# Mutational analysis of a minibinder designed against FabG

The target was the 3-oxoacyl-[acyl-carrier-protein] reductase FabG from Pseudomonadota.

Target sequence: MQQQLEGALKACLNTTQAALPDMKHYRFGRIVNIGTNLVQNPVVPYHDYTSAKAALLAFTRTSAHELGQYGININMLSGGLLQTTDASKATPMEVFELIASSTPLRKVTTPEEFADAILLFLSPFSRAVTGQNLIVDGGLVKS

Starting minibinder, 83 residues: GEEDEDLDEETKEVFREAAEEMKRSKLDIVHINVGFISRSDFIRILRYVLRKLKEMARFFSRLAGEDVDEDDVEIEPKFVYPN

Computed backbone of the complex, before any changes:
Amino acid sequence: MQQQLEGALKACLNTTQAALPDMKHYRFGRIVNIGTNLVQNPVVPYHDYTSAKAALLAFTRTSAHELGQYGININMLSGGLLQTTDASKATPMEVFELIASSTPLRKVTTPEEFADAILLFLSPFSRAVTGQNLIVDGGLVKS
Amino acid sequence: GEEDEDLDEETKEVFREAAEEMKRSKLDIVHINVGFISRSDFIRILRYVLRKLKEMARFFSRLAGEDVDEDDVEIEPKFVYPN
């Protein structure tokens, strides 16, 4: 657990630190971190993965608090199973059917639908949104 | 409606400002690996986001009454696959 937590956070810290000088210089930045809906609704025993993503959520909140003074917005998008990925080719149809039937929008989210939410946080339509976690899974998990 | 022939200059300036903010997004993005997604699927998402950002910037520029050449819109968001 400690090794995966350190690895995931170190990668996020390194990439954030690499971006900061330019963002601070221009006083403008938009950072989107990727989470998982398992943090809010754990339905599989992925202890290390879920704990690392929970730590990344905490980092999203604290970095947004610190860096907002520089015009930098930092948010998280949390997803679940995505349709039409390489991993989904190996996923049993019963899993997709179960998730779709349990989801308010009655479908498994596609990678493009998840990416559209990334576009929201890159656009001016989210300029007042920082330090937040948006779950993009068709309403399967509510938080 | 019959009142909606052209956008006024104040409205065009709003769309121009939105297009400029989207163009600056090349300095904005740090991504962390999401697990359960391959590098190829990550690149697929990255290409989609870059294309859509360019389309949105062109769209708002045209609403502002500006001519937009194919190569005038440059948006290079920074995406990081942490492996």

In the starting complex, binder helix 2 ran from target T84 and D86 along the helix bearing target A115, L119 and L122. Binder helix 1 met target F28, R30 and P124, while strand 1 lay near the target strand containing V32 and I34. All structures and changes in binding came from computational prediction, with no laboratory measurement. Each step was compared with the reference, the best design up to that point, and every mutation was in the binder.

## 1. H31->V and I45->Y

Binder H31, in strand 1, grazed target V32, and I45, in helix 2, rested on target P111. Replacing them with valine and tyrosine lowered predicted affinity. The variant could not be placed reliably on the target, so no contacts were available to show which mutation was responsible.

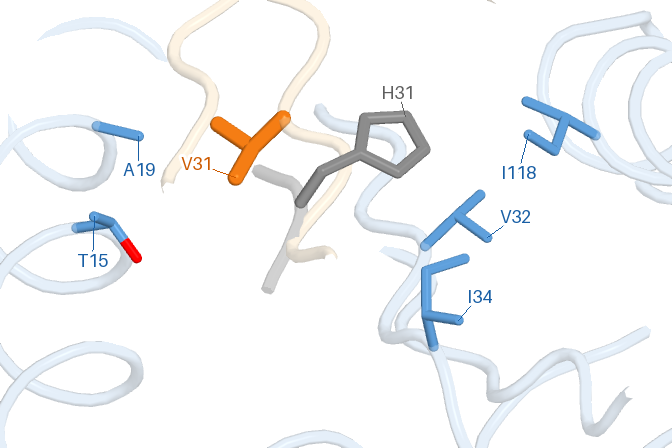
H31->V laid onto the earlier pose near target T15, V32 and I34, with the old side chain gray, the new one orange and target residues blue. The close-ups each come from a single predicted structure, whose polar contacts are dashed; the description keeps to bonds found in a majority of the models.

## 2. A18->N and H31->L

Binder A18, in helix 1, made only marginal contact with target P124, as H31 did with target V32. The pair was computed to be favorable and became the reference. N18 lay against target P124 and hydrogen-bonded to target R127. L31 contacted target T15, T16 and I31 and formed a backbone hydrogen bond with target V32. The added polar bond, closer strand pairing or both could explain the gain.

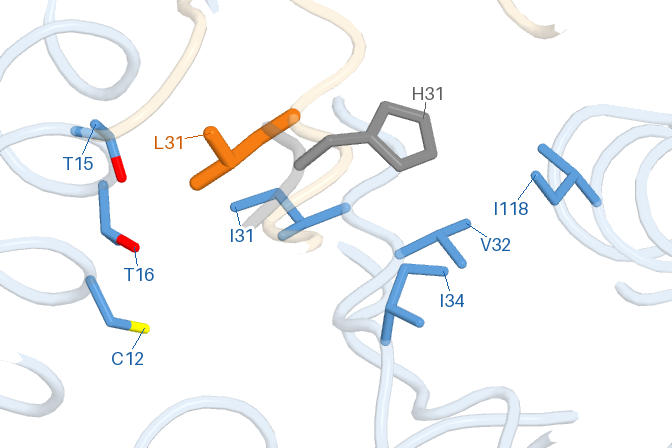
H31->L among target T15, T16, I31 and V32.

## 3. F36->T and Y48->Q

Binder loop residue F36 touched target Y49. Binder Y48, in helix 2, covered target E112, A115 and D116 and hydrogen-bonded to the last. Predicted affinity was lower with the two mutations. T36 had no consistent partner and Q48 only brushed target E112. The lost aromatic packing probably outweighed gains elsewhere, including a salt bridge from binder K52 to target D116.

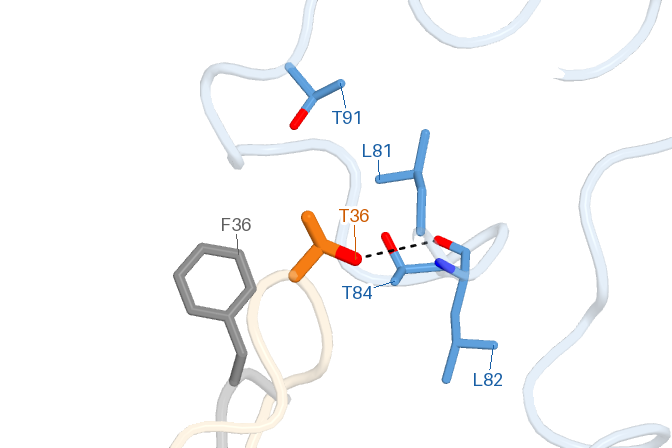
F36->T near target L81, L82 and T84, with the old binder laid onto the new pose.

## 4. V34->F

Binder V34, in the loop after strand 1, sat against target I34. Phenylalanine left predicted affinity about the same and was not retained. The larger side chain found no further partner, and binder V49 lost contact with target I118, suggesting that extra bulk offered little here.

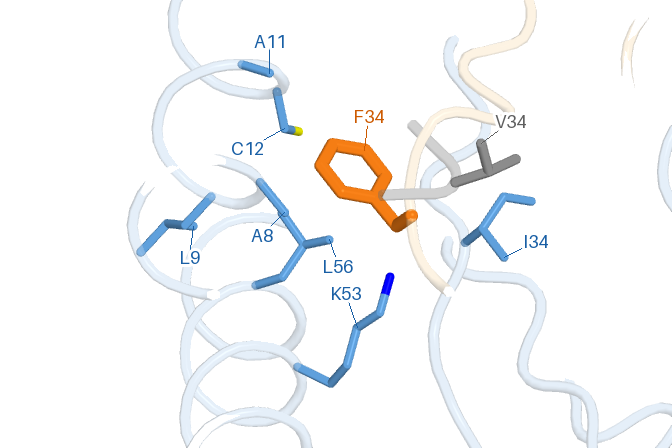
V34->F beside target C12, I34 and K53.

## 5. N83->H

The binder's C-terminal N83 scarcely reached target A11. Histidine was computed to be neutral, and the reference stood. H83 made no persistent target contact, consistent with a terminus that contributed little to the interface.

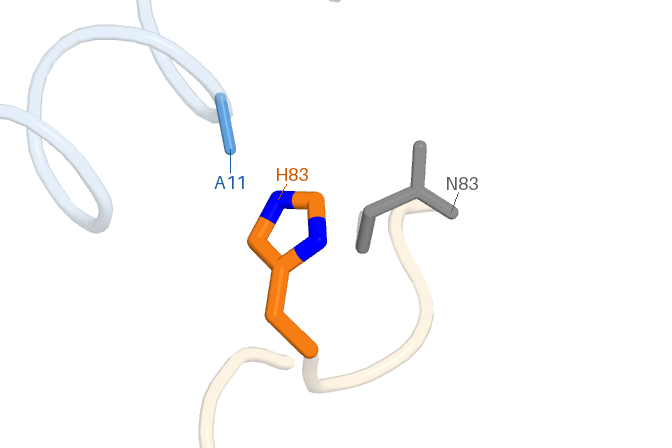
N83->H near target A11.

## 6. G35->Q and V49->I

Binder loop residue G35 had no regular partner, whereas V49, in helix 2, nestled among target A115, I118 and L119. Predicted affinity was essentially unchanged, and neither mutation was kept. Binder I49 held the same contacts, as expected of a conservative exchange, and Q35 reached target Y49. Binder R44 lost its hydrogen bond to target T84, which may have offset the added packing.

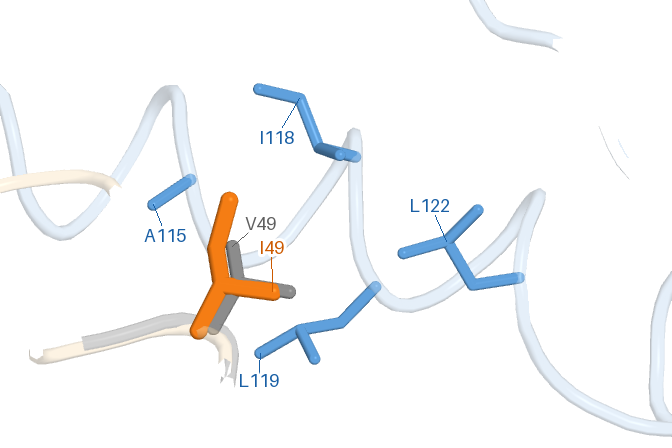
V49->I facing target A115, I118 and L119.

## 7. M22->L and P82->H

Binder M22, in helix 1, lay on target P124, and P82, in strand 2, lightly touched target A11. The double mutant had higher predicted affinity and became the reference. L22 preserved the proline contact, while H82 settled against target G7 and A11. Better coverage of that target helix was a plausible cause, although the less flexible leucine may also have helped.

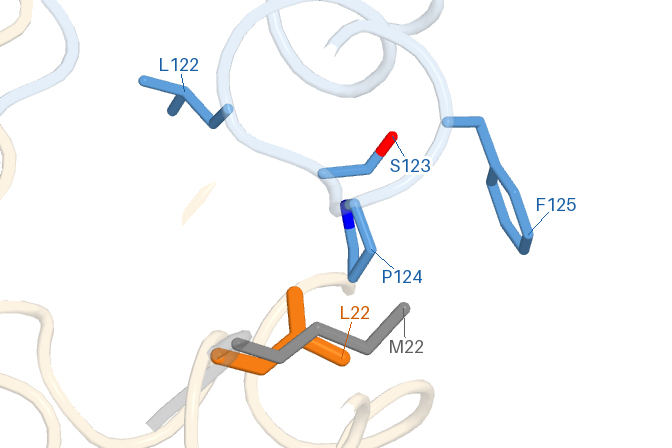
M22->L beside target S123, P124 and F125.

## 8. S25->Y

Binder S25, in the loop before strand 1, had no lasting target contact. Tyrosine there was computed to be strongly unfavorable. Y25 nevertheless contacted target F28 and L122 and hydrogen-bonded to the backbone of target L122 and S123. These contacts did not explain the result; accommodating the large ring may have strained the loop.

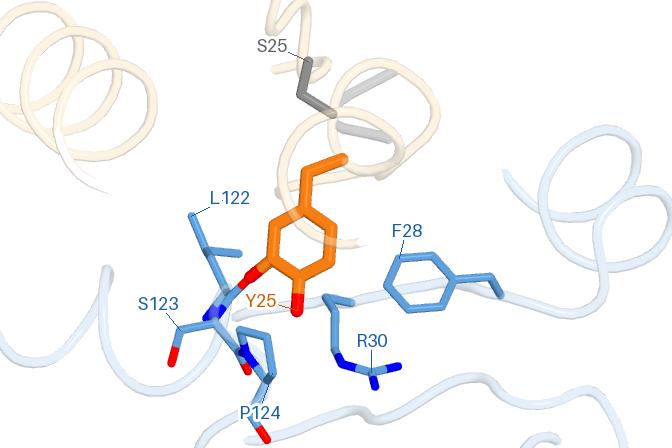
S25->Y near target F28, L122 and S123.

## 9. I32->L

Binder I32, in strand 1, leaned on target I34. Its isomer leucine made no appreciable difference to predicted affinity and was not adopted. L32 skimmed target A11, C12, V32 and I34, apparently trading a firm contact for diffuse ones of similar worth.

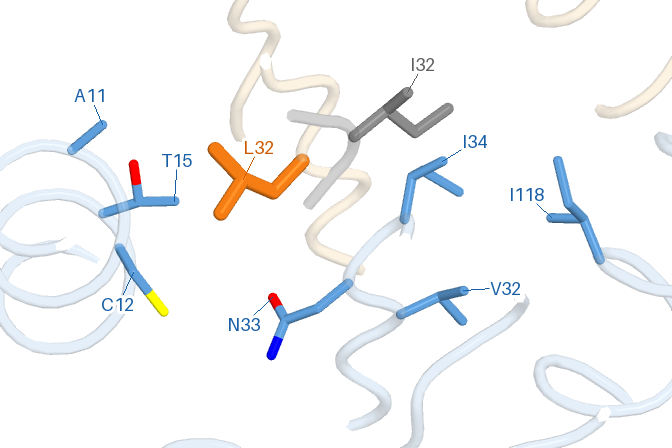
I32->L among target A11, C12, V32 and I34.

## 10. E21->D and M56->P

Binder E21, in helix 1, formed salt bridges with target R30 and R127 and touched target F28 and P124. Binder M56, in helix 2, just reached target S123. Predicted affinity was much lower, and no dependable binding arrangement emerged. Aspartate may have been too short to bridge the arginines, and proline could have disrupted helix 2, but the effects were not separated.

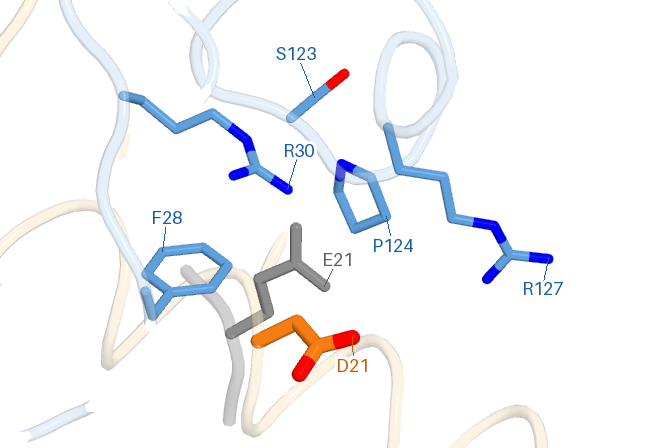
E21->D near target F28, R30 and R127.

## 11. D28->L

Binder D28, at the start of strand 1, made glancing contacts with target M23, F28, R30 and L122. Leucine raised predicted affinity and was carried forward. L28 fitted against target F28, R30 and L122. A nonpolar side chain probably suited this patch because, despite the arginine, it presented largely hydrocarbon surface, where a carboxylate would be costly to bury.

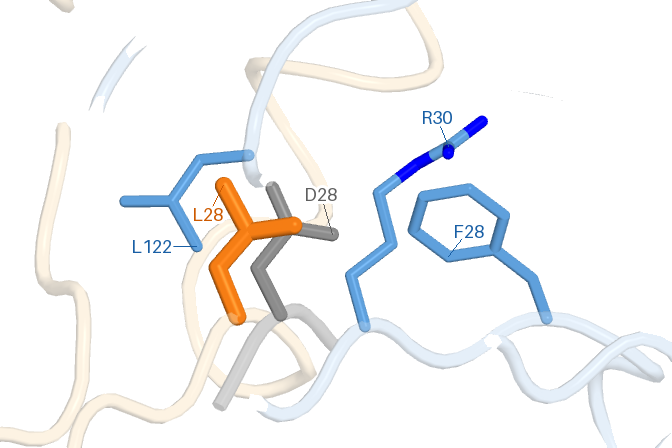
D28->L against target F28, R30 and L122.

## 12. L28->E and F36->G

Binder L28 occupied the patch formed by target F28, R30 and L122, while F36 now only grazed target Y49. The combination was computed to be highly unfavorable. E28 touched target F28 and made a backbone hydrogen bond with target R30, and G36 stayed marginally in reach of target Y49. The binder shifted, and its L27 lost target M23 and F28. Both the charge and a more flexible loop could have contributed.

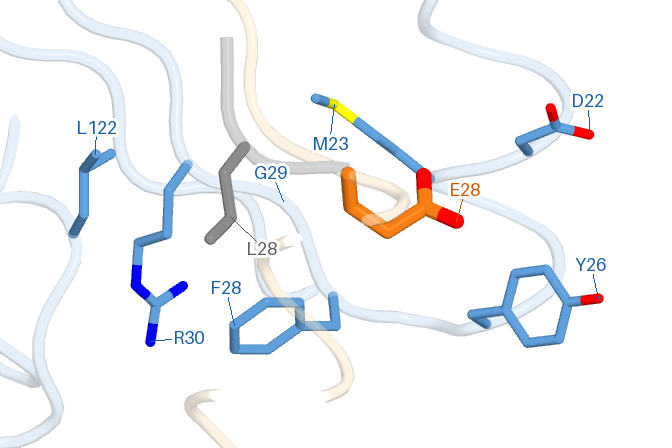
L28->E near target M23, F28, R30 and L122.

## 13. I29->N

Binder I29, in strand 1, contacted target T15 and M23 and paired through its backbone with target R30 and V32. With asparagine, predicted affinity was lower. N29 kept the backbone bonds and touched target M23 and I31, but both it and binder L31 lost target T15. Strand pairing alone therefore seemed unable to make up for a nonpolar side chain.

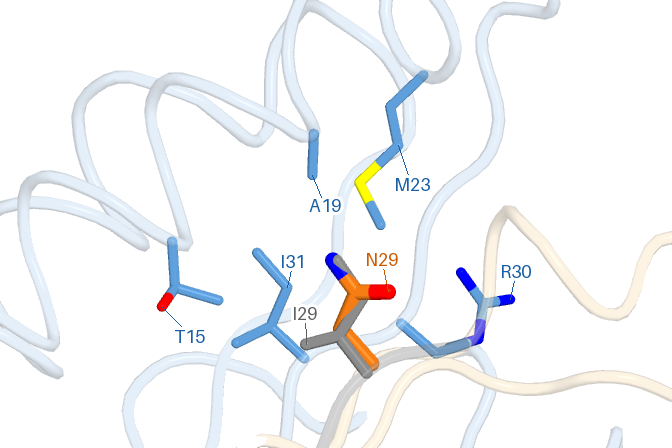
I29->N among target T15, M23 and I31.

## 14. L28->E and S40->E

Binder L28 lay against target F28, R30 and L122, and S40, in helix 2, hydrogen-bonded to target D86. The two glutamates gave far lower predicted affinity. The binder moved, bringing E28 to target T15, T16, I31 and V32, which suggested a slipped strand register. Binder E40 sat close to the like-charged target D86, so repulsion may have added to the cost.

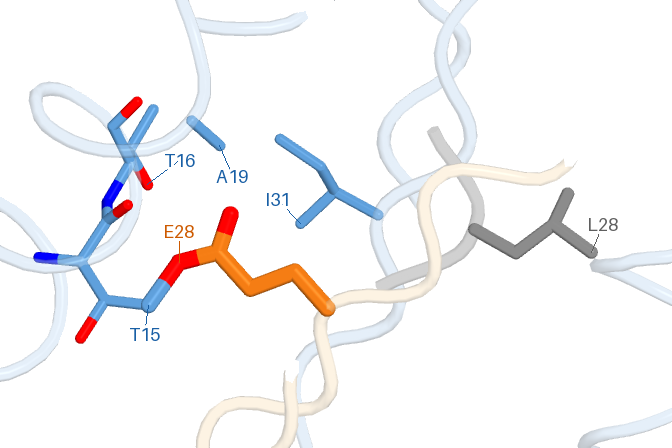
L28->E near target T15, T16 and I31, with the old binder laid onto the new pose.

## 15. R24->I and Y48->F

Binder loop residue R24 rested on target F28. Binder Y48 spanned target E112, A115, D116 and L119, with a hydrogen bond to the aspartate. These mutations were computed to be very unfavorable, and the pose changed. I24 still touched target F28, but F48 retained only target E112 and A115. Losing the tyrosine hydroxyl was a plausible cause, though R24->I could not be excluded.

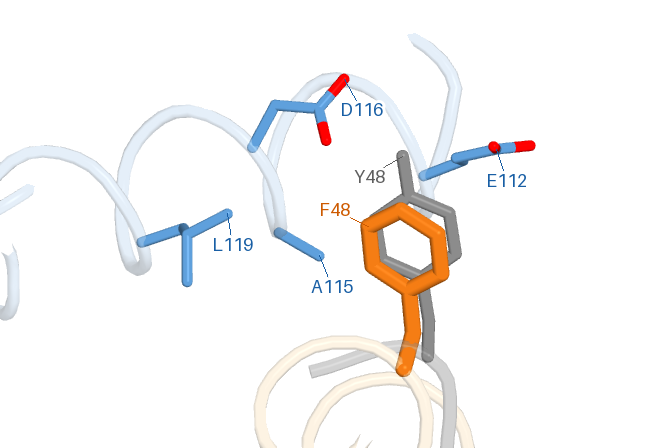
Y48->F over target E112, A115, D116 and L119.

## 16. S25->Y and I29->T

Binder S25 lacked a stable partner, while I29 touched target T15 and M23 and paired with target R30 and V32. Predicted affinity was sharply lower. Y25 reached target F28, R30, L122 and S123, but T29 lost the strand pairing and binder L27 lost target D22, Y26 and F28. Given step 8, the tyrosine alone could have accounted for a drop this large.

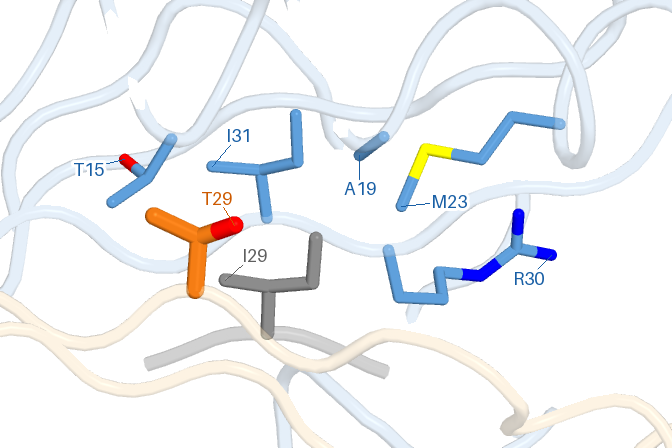
I29->T near target T15, M23 and R30.

## 17. I29->T

Binder I29, with its side chain on target T15 and M23 and its backbone bonded to the target strand, was next mutated alone. Threonine was computed to be unfavorable, though less so than the pair in step 16. In a shifted pose, T29 contacted target L122 and the backbone bonds were gone. Threonine shares isoleucine's branching, so this result and step 13 pointed to a need for nonpolar bulk.

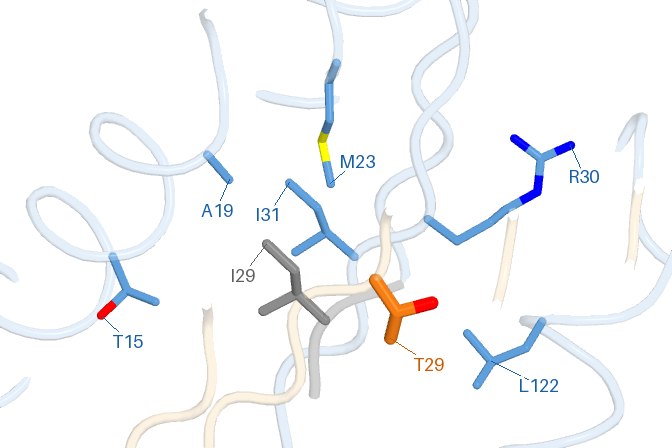
I29->T with target T15, M23, R30 and L122.

## 18. L28->E

Binder L28, seated on target F28, R30 and L122, was replaced without a second mutation. Glutamate made predicted affinity much lower. E28 touched target M23 and formed a backbone bond with target R30, while binder L27 lost target D22, M23 and Y26. This mutation was thus sufficient for a loss like those in steps 12 and 14, probably because the charged side chain left the nonpolar patch and displaced its neighbor.

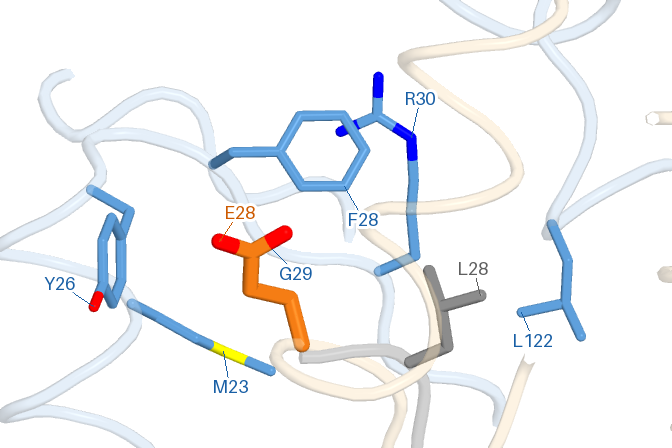
L28->E beside target M23, Y26, F28 and R30.

## 19. R24->T and S38->D

In the binder's loops, R24 contacted target F28, and S38 brushed target D86 and A87. The pair was computed to be strongly unfavorable. T24 kept the ring contact, D38 pressed against target D86 and A87, and binder D41 lost its hydrogen bond to target T84. Repulsion between aspartates was one possible reason. However, both variants lacking binder R24 fared poorly, so the arginine may also have mattered.

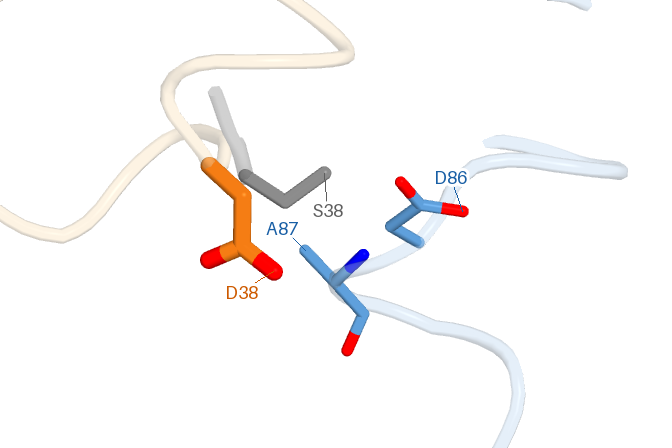
S38->D next to target D86 and A87.

## Final design and interface preferences

The best design was the reference from step 11, carrying A18->N, M22->L, D28->L, H31->L and P82->H. Its predicted affinity was far higher than that of the start, and its interface was modelled with confidence.

Final sequence: GEEDEDLDEETKEVFRENAEELKRSKLLIVLINVGFISRSDFIRILRYVLRKLKEMARFFSRLAGEDVDEDDVEIEPKFVYHN

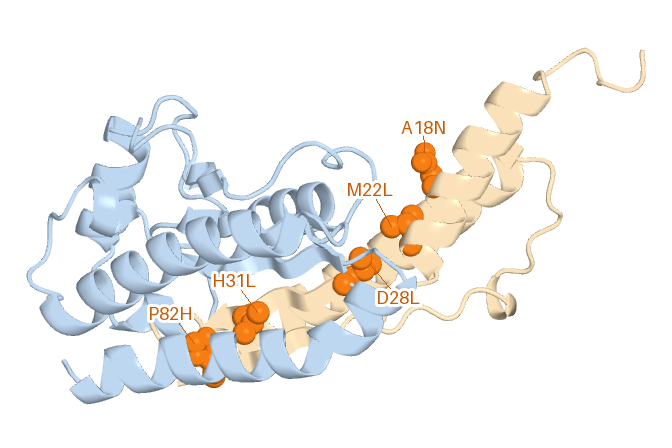
The final complex, with the target pale blue, the binder pale orange and side chains that differ from the start as orange spheres.

The predictions favored a nonpolar segment at binder positions 27 to 32, paired through its backbone with target R30, V32 and I34. The clearest evidence supported leucine at 28, against target F28 and L122, and isoleucine at 29, against target T15 and M23. Binder L31 and N18 were favored as a pair, as were L22 and H82.

Along binder helix 2, the preferred design placed nonpolar I45, V49, L53 and F60 on the surface running from target P111 to F125. Polar anchors completed the interface: binder Y48 to target D116, S40 to target D86, R44 to target E112, and E21 to target R30 and R127. Their individual contributions were not isolated.

The predictions argued against an acidic residue at binder position 28, a small polar one at 29 and tyrosine at 25. Paired mutations suggested, less firmly, keeping binder E21, R24 and Y48 and avoiding proline within helix 2 or added negative charge near target D86. Extra contact alone did not reliably raise predicted affinity; the favored side chains matched the local chemistry while preserving the strand pairing.